# Substitutions in a nanobody designed against a winged helix-turn-helix regulator

The target was a winged helix-turn-helix transcriptional regulator from Oscillospiraceae.

Target sequence: MGQEVLDAFWKSNDRIYNENTLLYHRLARACGLPDCAFWLLYTLRSEEAPLTQTQLSEQLSLPKQTVNSALKKLVEEGVLRLEAADGNLKNKRVCLTEAGEAFLRRTVDRVFGVESAAAARLTEEERSALVALSQKLLDAFRAETEAFLQTAAIGD

Starting nanobody, numbered sequentially along the chain, as was the target: DVQLVESGGGLVQPGGSLRLSCAASGFTFSLYVMGWFRQAPGKEREFIGSILSADGFTFYAVSEKGRFTISRDNSKNTLYLQMNSLRPEDTAVYYCAAAKTKRGGVFGYWGQGTLVTVSS

All structures and binding outcomes described here were predicted computationally rather than measured.

## F59W and K102H

The predicted result of F59W with K102H was a large setback. In the starting design, F59 in CDR2 lay against target G113, V114 and A117, while K102 in CDR3 formed a salt bridge with target E48. The variant could not be placed reliably on the target. Tryptophan added bulk and histidine largely removed a positive charge, but their effects were not separated. The starting sequence remained the working design.

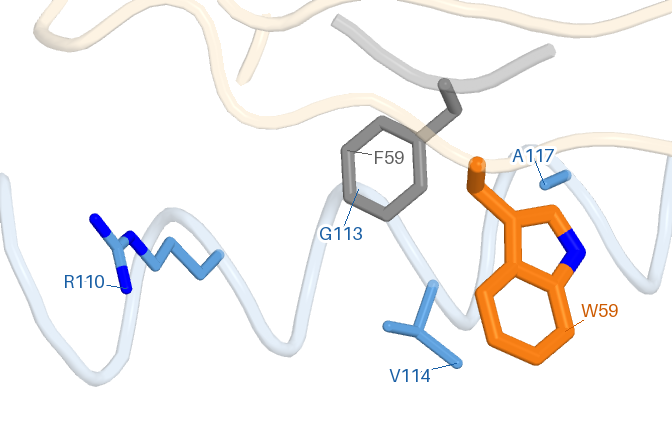
F59W near target R110, G113, V114 and A117, with the old side chain in gray, the new one in orange and target residues in blue. The close-ups each come from a single predicted structure, whose polar contacts are dashed; the text counts only contacts that most of the models share.

## T101L

Introduced into the working design, T101L produced a gain in predicted binding. Threonine at this CDR3 position had made no consistent contact, whereas leucine rested against target D109. The longer nonpolar side chain probably covered helix surface beyond the reach of threonine. T101L was carried forward.

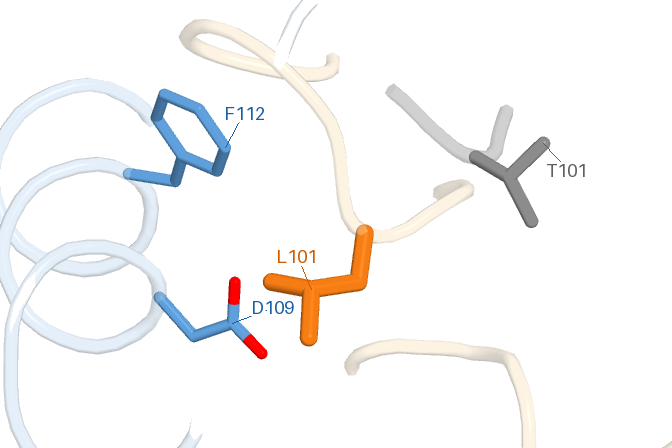
T101L with target D109 and F112.

## A54D and G104S

A54D with G104S appeared to diminish predicted affinity sharply. A54 in CDR2 had contacted target R105, and the backbone of G104 in CDR3 had hydrogen-bonded to target E115. No dependable binding mode emerged for the variant, despite the possible attraction between aspartate and arginine. Aspartate may have fitted poorly, or serine may have disfavored a backbone shape available to glycine. Neither was kept.

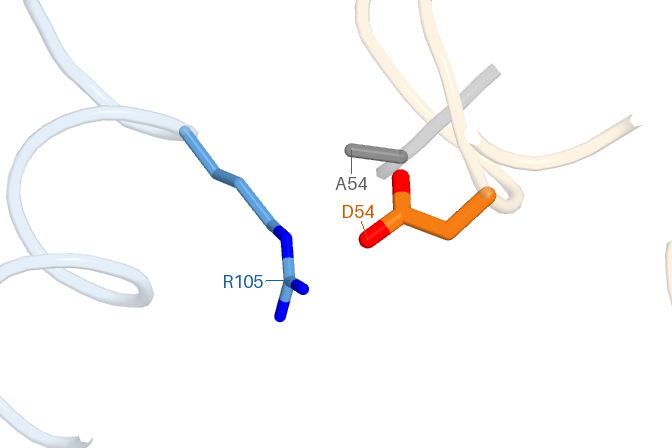
A54D beside target R105.

## F57D and L101M

With F57D and L101M, the nanobody was predicted to bind far more loosely than the working design. F57 in CDR2 had lain against target R110, and binder L101 against target D109, but the position of the variant was uncertain. Loss of an aromatic face beside arginine was a plausible cause, although the milder change to methionine could also have contributed. The pair was discarded.

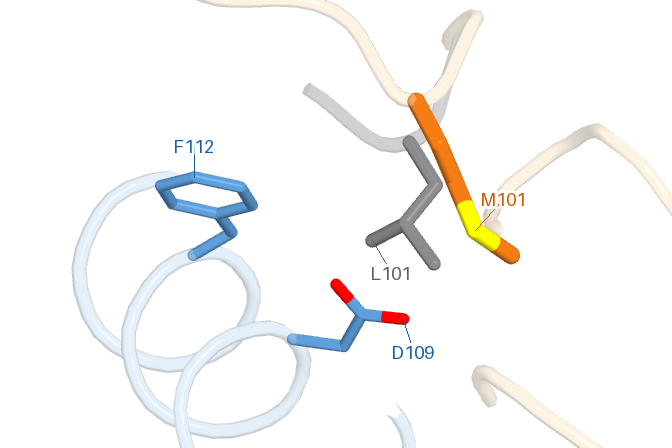
L101M with target D109 and F112, the variant superimposed on the earlier design's pose.

## R103E and V106I

The variant carrying R103E and V106I, both in CDR3, was a tighter predicted binder than the working design. R103 had touched and hydrogen-bonded to target Y42, whereas E103 made no persistent contact. Binder residue 106 met target R127 as either valine or isoleucine. These contacts did not explain the gain, which might have reflected the altered loop charge or the larger nonpolar side chain. Both substitutions entered the working design.

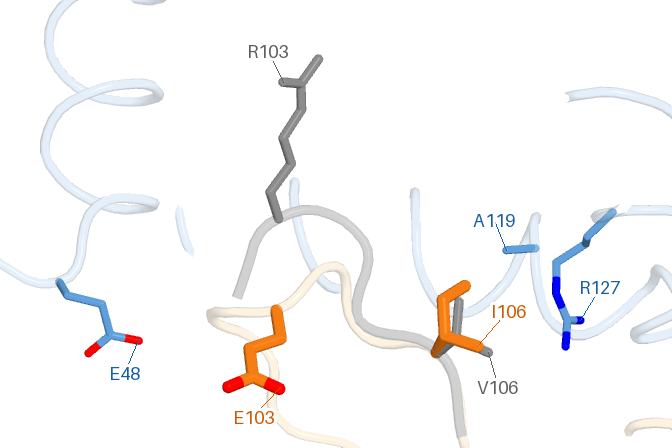
R103E and V106I with target E48, A119 and R127, the old binder superimposed on the new pose.

## D55N and F59W

D55N with F59W amounted to a large predicted setback. In CDR2, D55 had formed a salt bridge with target R110, and F59 had covered target G113, V114 and A117. The variant had no well-defined placement. Asparagine preserved the approximate shape of aspartate but lacked its charge, a likely cost that could not be distinguished from that of tryptophan. The working design was unchanged.

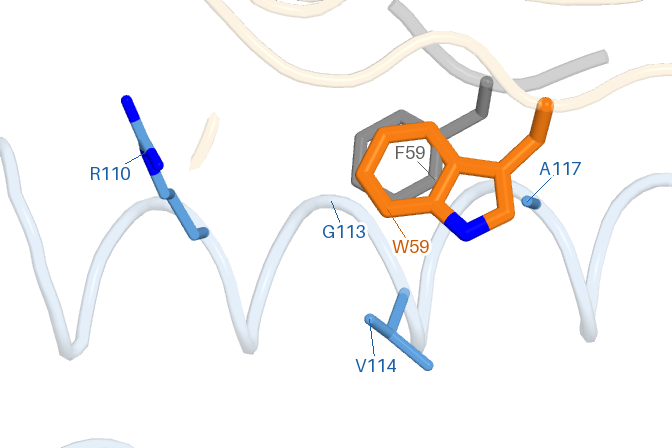
F59W with target R110, G113, V114 and A117.

## L52G

On its own, L52G produced a large loss in predicted binding. L52 in CDR2 had rested against target R110, and with glycine in its place no reliable complex was obtained. Leucine can pack along the nonpolar portion of an arginine side chain, so its removal probably left a gap and may also have loosened the loop. Leucine was retained.

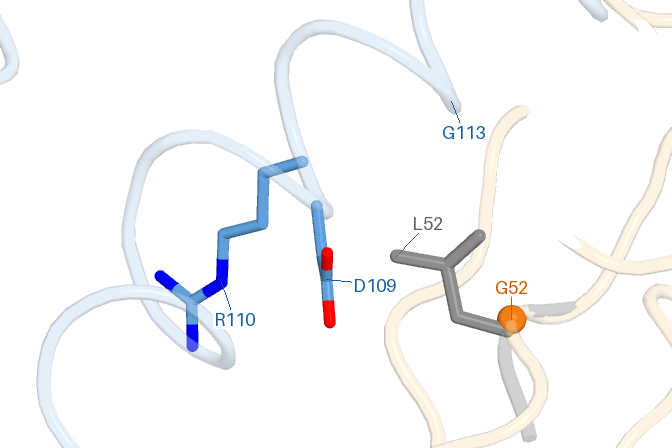
L52G with target D109, R110 and G113, the variant overlaid on the earlier design's pose.

## F57R and F107Q

F57R with F107Q seemed to weaken modelled affinity severely. F57 in CDR2 had contacted target R110, and F107 in CDR3 had contacted target A120, but the variant adopted no convincing orientation. Arginine would have brought a like charge toward target R110, and glutamine a polar group toward the alanine methyl. Either could have caused the loss, and neither was adopted.

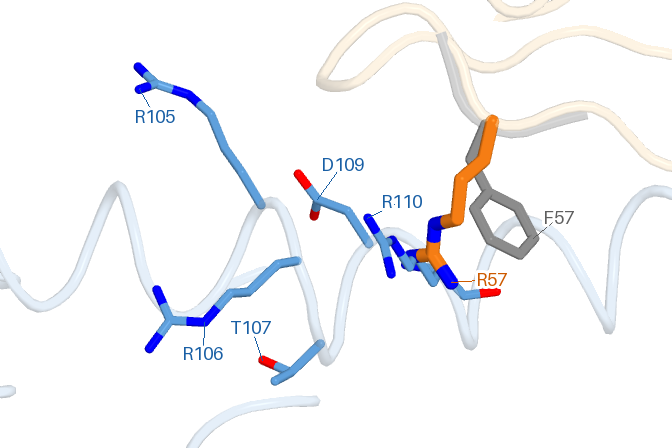
F57R with target R105, R106, T107, D109 and R110, the variant overlaid on the earlier design's pose.

## G105R

With G105R in CDR3, the nanobody was predicted to bind about as well as the working design. Arginine preserved the backbone hydrogen bond from glycine to target S116. It also lay against target F112 and S116, hydrogen-bonded to target Y42 and formed a salt bridge with target E115. Elsewhere, binder K100 gained a salt bridge with target E48. The added contacts brought no net benefit, perhaps because of the cost of ordering and desolvating a long, charged side chain. G105R was not carried forward.

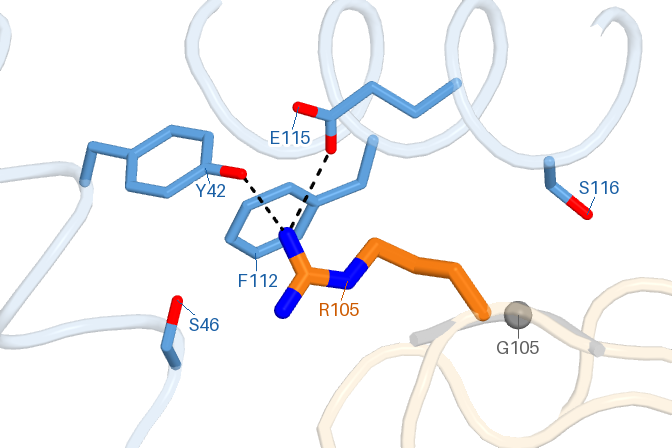
G105R with target Y42, S46, F112, E115 and S116.

## L52R

The L52R variant was a far looser predicted binder than the working design. Leucine had supplied CDR2 with a nonpolar contact to target R110, whereas the arginine variant could not be positioned with confidence. Lost packing, possibly compounded by repulsion between the arginines, was a reasonable explanation. The substitution was rejected.

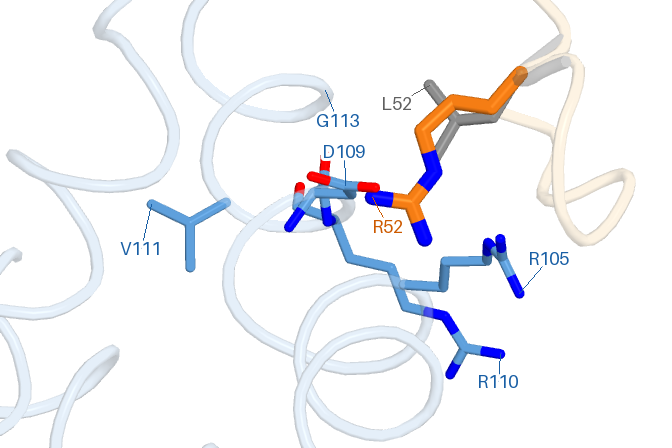
L52R with target R105, D109, R110, V111 and G113, the variant superimposed on the earlier design's pose.

## S50L and F59Y

The computed outcome for S50L with F59Y, both in CDR2, was a setback. S50 had only grazed target A117, while L50 reached target G113, S116 and A117. Y59 kept the contacts of phenylalanine with target V114 and A117 but lost that with G113. The enlarged side chains may have competed for the same helix surface, or the added hydroxyl may have suited it poorly. Neither was retained.

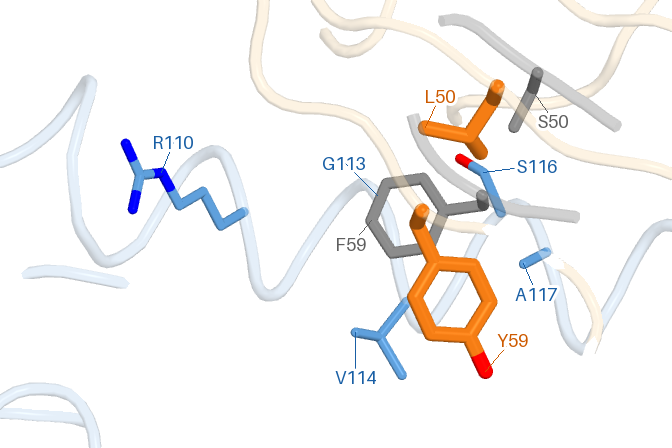
F59Y and S50L with target R110, G113, V114, S116 and A117.

## G105S and F107H

Introduced together into CDR3, G105S and F107H produced a large loss in predicted binding. The backbone of G105 had hydrogen-bonded to target S116, and F107 had lain against target A120. The placement of the variant was unresolved. Since binder position 105 had tolerated arginine, the more polar ring at 107 was the likelier cause, although this was not isolated. The pair was dropped.

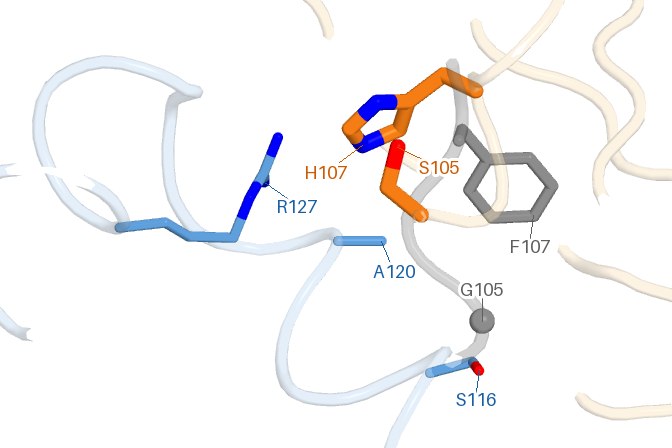
F107H and G105S with target S116, A120 and R127.

## V33I and S53P

V33I with S53P appeared to enhance predicted affinity. In CDR1, V33 had made no stable contact, and I33 only brushed target S116. Residue 53 in CDR2 had no consistent target partner as either serine or proline. Elsewhere, binder K100 gained a salt bridge with target E48, and binder K102 came to rest against target R45. The benefit may have been indirect, with proline restricting CDR2 or isoleucine adjusting the packing between loops. Both substitutions joined the working design.

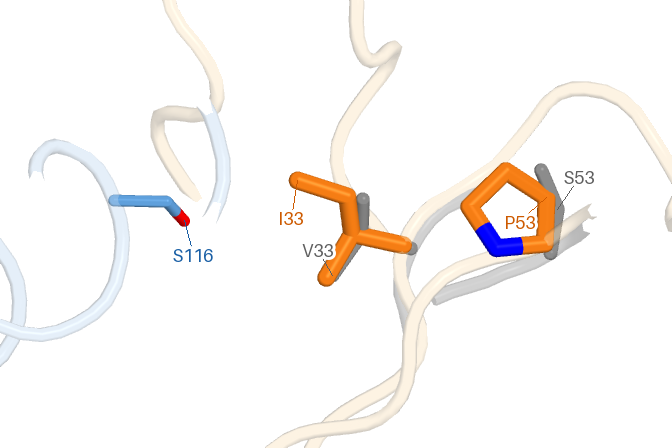
V33I and S53P with target S116.

## L52D

With L52D, the nanobody was predicted to bind much more loosely. Where leucine in CDR2 had packed against target R110, aspartate made only glancing contact with target D109, R110 and G113. Binder K102 also lost its contact with target R45. Together with the glycine and arginine variants, this suggested that position 52 needed nonpolar bulk that neither charge could replace. Leucine again stayed.

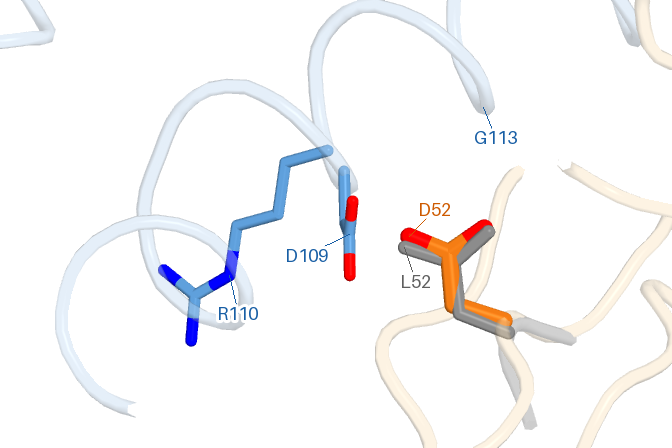
L52D with target D109, R110 and G113.

## F59W and E103H

The variant combining F59W and E103H was a looser predicted binder than the working design. W59 in CDR2 maintained contact with target G113, V114 and A117 and also reached R110. In CDR3, E103 had sat near the like charge of target E48, whereas H103 hydrogen-bonded to target Y42 and E115 and lay against Y42 and F112. Binder G104 gained a backbone hydrogen bond to target E115, while binder K102 lost both its packing and its like-charge proximity with target R45.

The richer contacts did not account for the decline. Every variant containing F59W fared worse, which cast suspicion on tryptophan, but it was never tested alone. Neither substitution was kept.

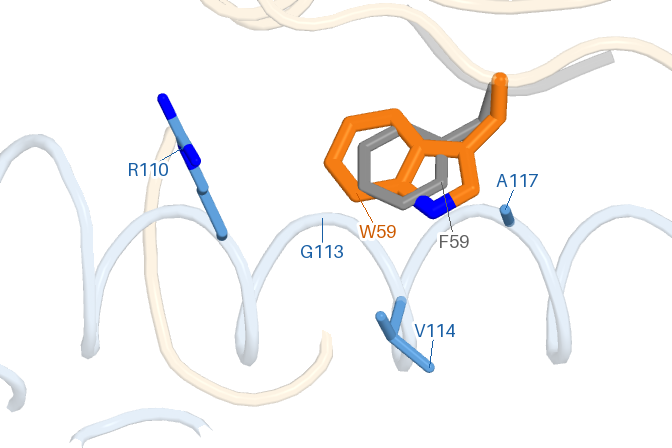
F59W beside target R110, G113, V114 and A117.

## I33T and F57L

I33T with F57L represented a predicted setback. Residue 33 in CDR1 still skimmed target S116, and L57 in CDR2 still met target R110, but binder K102 no longer lay against target R45. Leucine may have been a poorer partner for arginine than an aromatic ring, or threonine may have weakened the packing between loops. The working design was left as it was.

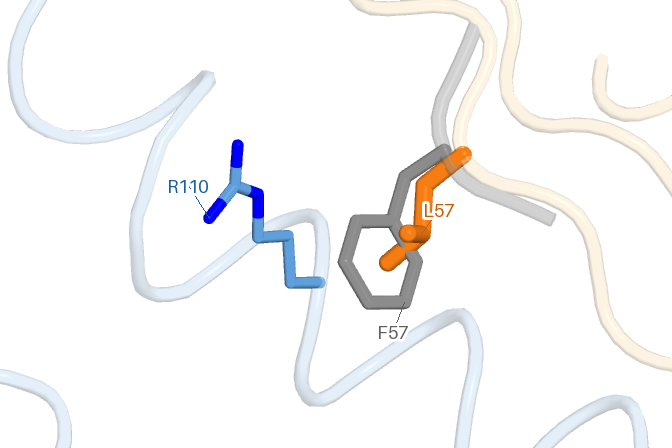
F57L beside target R110.

## S50G and F107N

Placed in the working design, S50G and F107N produced a steep loss in predicted binding. S50 in CDR2 had lightly touched target A117, and F107 in CDR3 had covered target A120. No trustworthy arrangement was found for the variant. The result fitted a need for a large nonpolar residue at binder position 107, though added flexibility from glycine could not be excluded. Both were discarded.

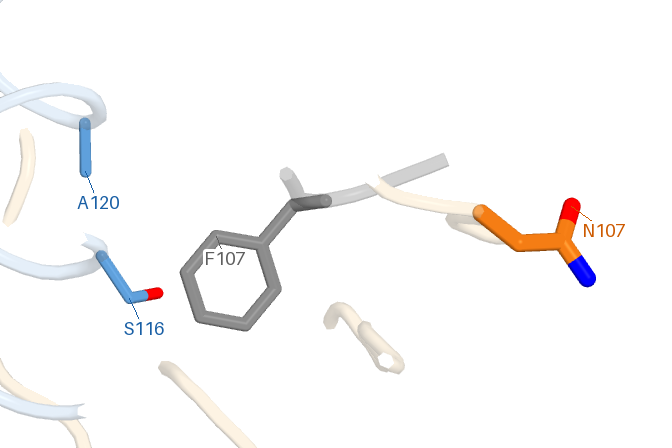
F107N with target S116 and A120, the variant overlaid on the earlier design's pose.

## F59M and F107H

F59M with F107H seemed to reduce computed affinity greatly. M59 in CDR2 preserved the contacts with target G113, V114 and A117. In CDR3, H107 lost the contact with target A120 and only grazed S116, and binder K102 parted from target R45. These changes pointed toward position 107, without establishing that methionine was harmless. The pair was not carried forward.

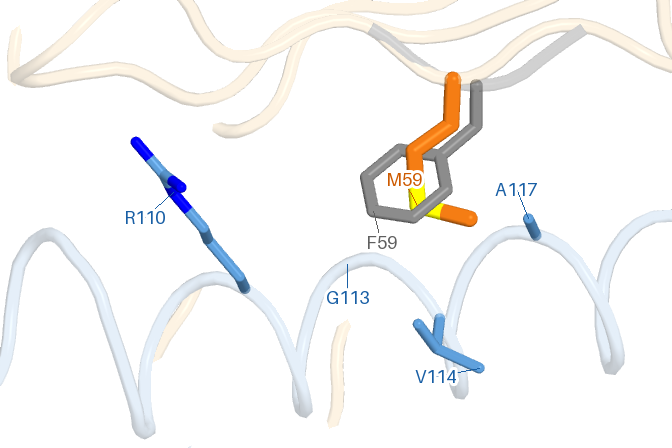
F59M with target R110, G113, V114 and A117.

## The design carrying V33I, S53P, T101L, R103E and V106I

The last working design was the best overall. It was predicted to bind far better than the starting nanobody, and its interface was modelled with confidence.

Final sequence: DVQLVESGGGLVQPGGSLRLSCAASGFTFSLYIMGWFRQAPGKEREFIGSILPADGFTFYAVSEKGRFTISRDNSKNTLYLQMNSLRPEDTAVYYCAAAKLKEGGIFGYWGQGTLVTVSS

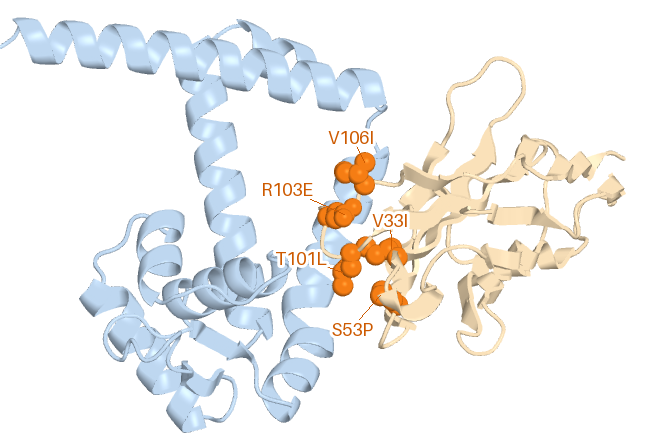
The whole final complex, with the target in pale blue, the binder in pale orange and side chains that differ from the start as orange spheres.

The predictions favored a largely nonpolar binder surface along the helical stretch of the target from D109 to R121. Target R110 was best served by leucine at binder position 52, aspartate at 55 and phenylalanine at 57, although only position 52 was tested in isolation. Phenylalanine was also preferred at binder position 59, over target G113, V114 and A117, and at 107, against target A120. Framework F37 and F47 contacted the same alanine but were never varied.

In CDR3, the predictions favored leucine at 101, which in the final complex met target D109 and F112. Binder E103 with I106, and I33 with P53, were supported only as pairs.

The predictions argued against glycine or a charged residue at binder position 52 and, on the evidence of paired substitutions, against charge at 57, polar residues at 107, loss of the charge at 55 and replacement of F59. Additional hydrogen bonds and salt bridges around target Y42 and E115 were not enough to improve predicted binding in the variants that gained them.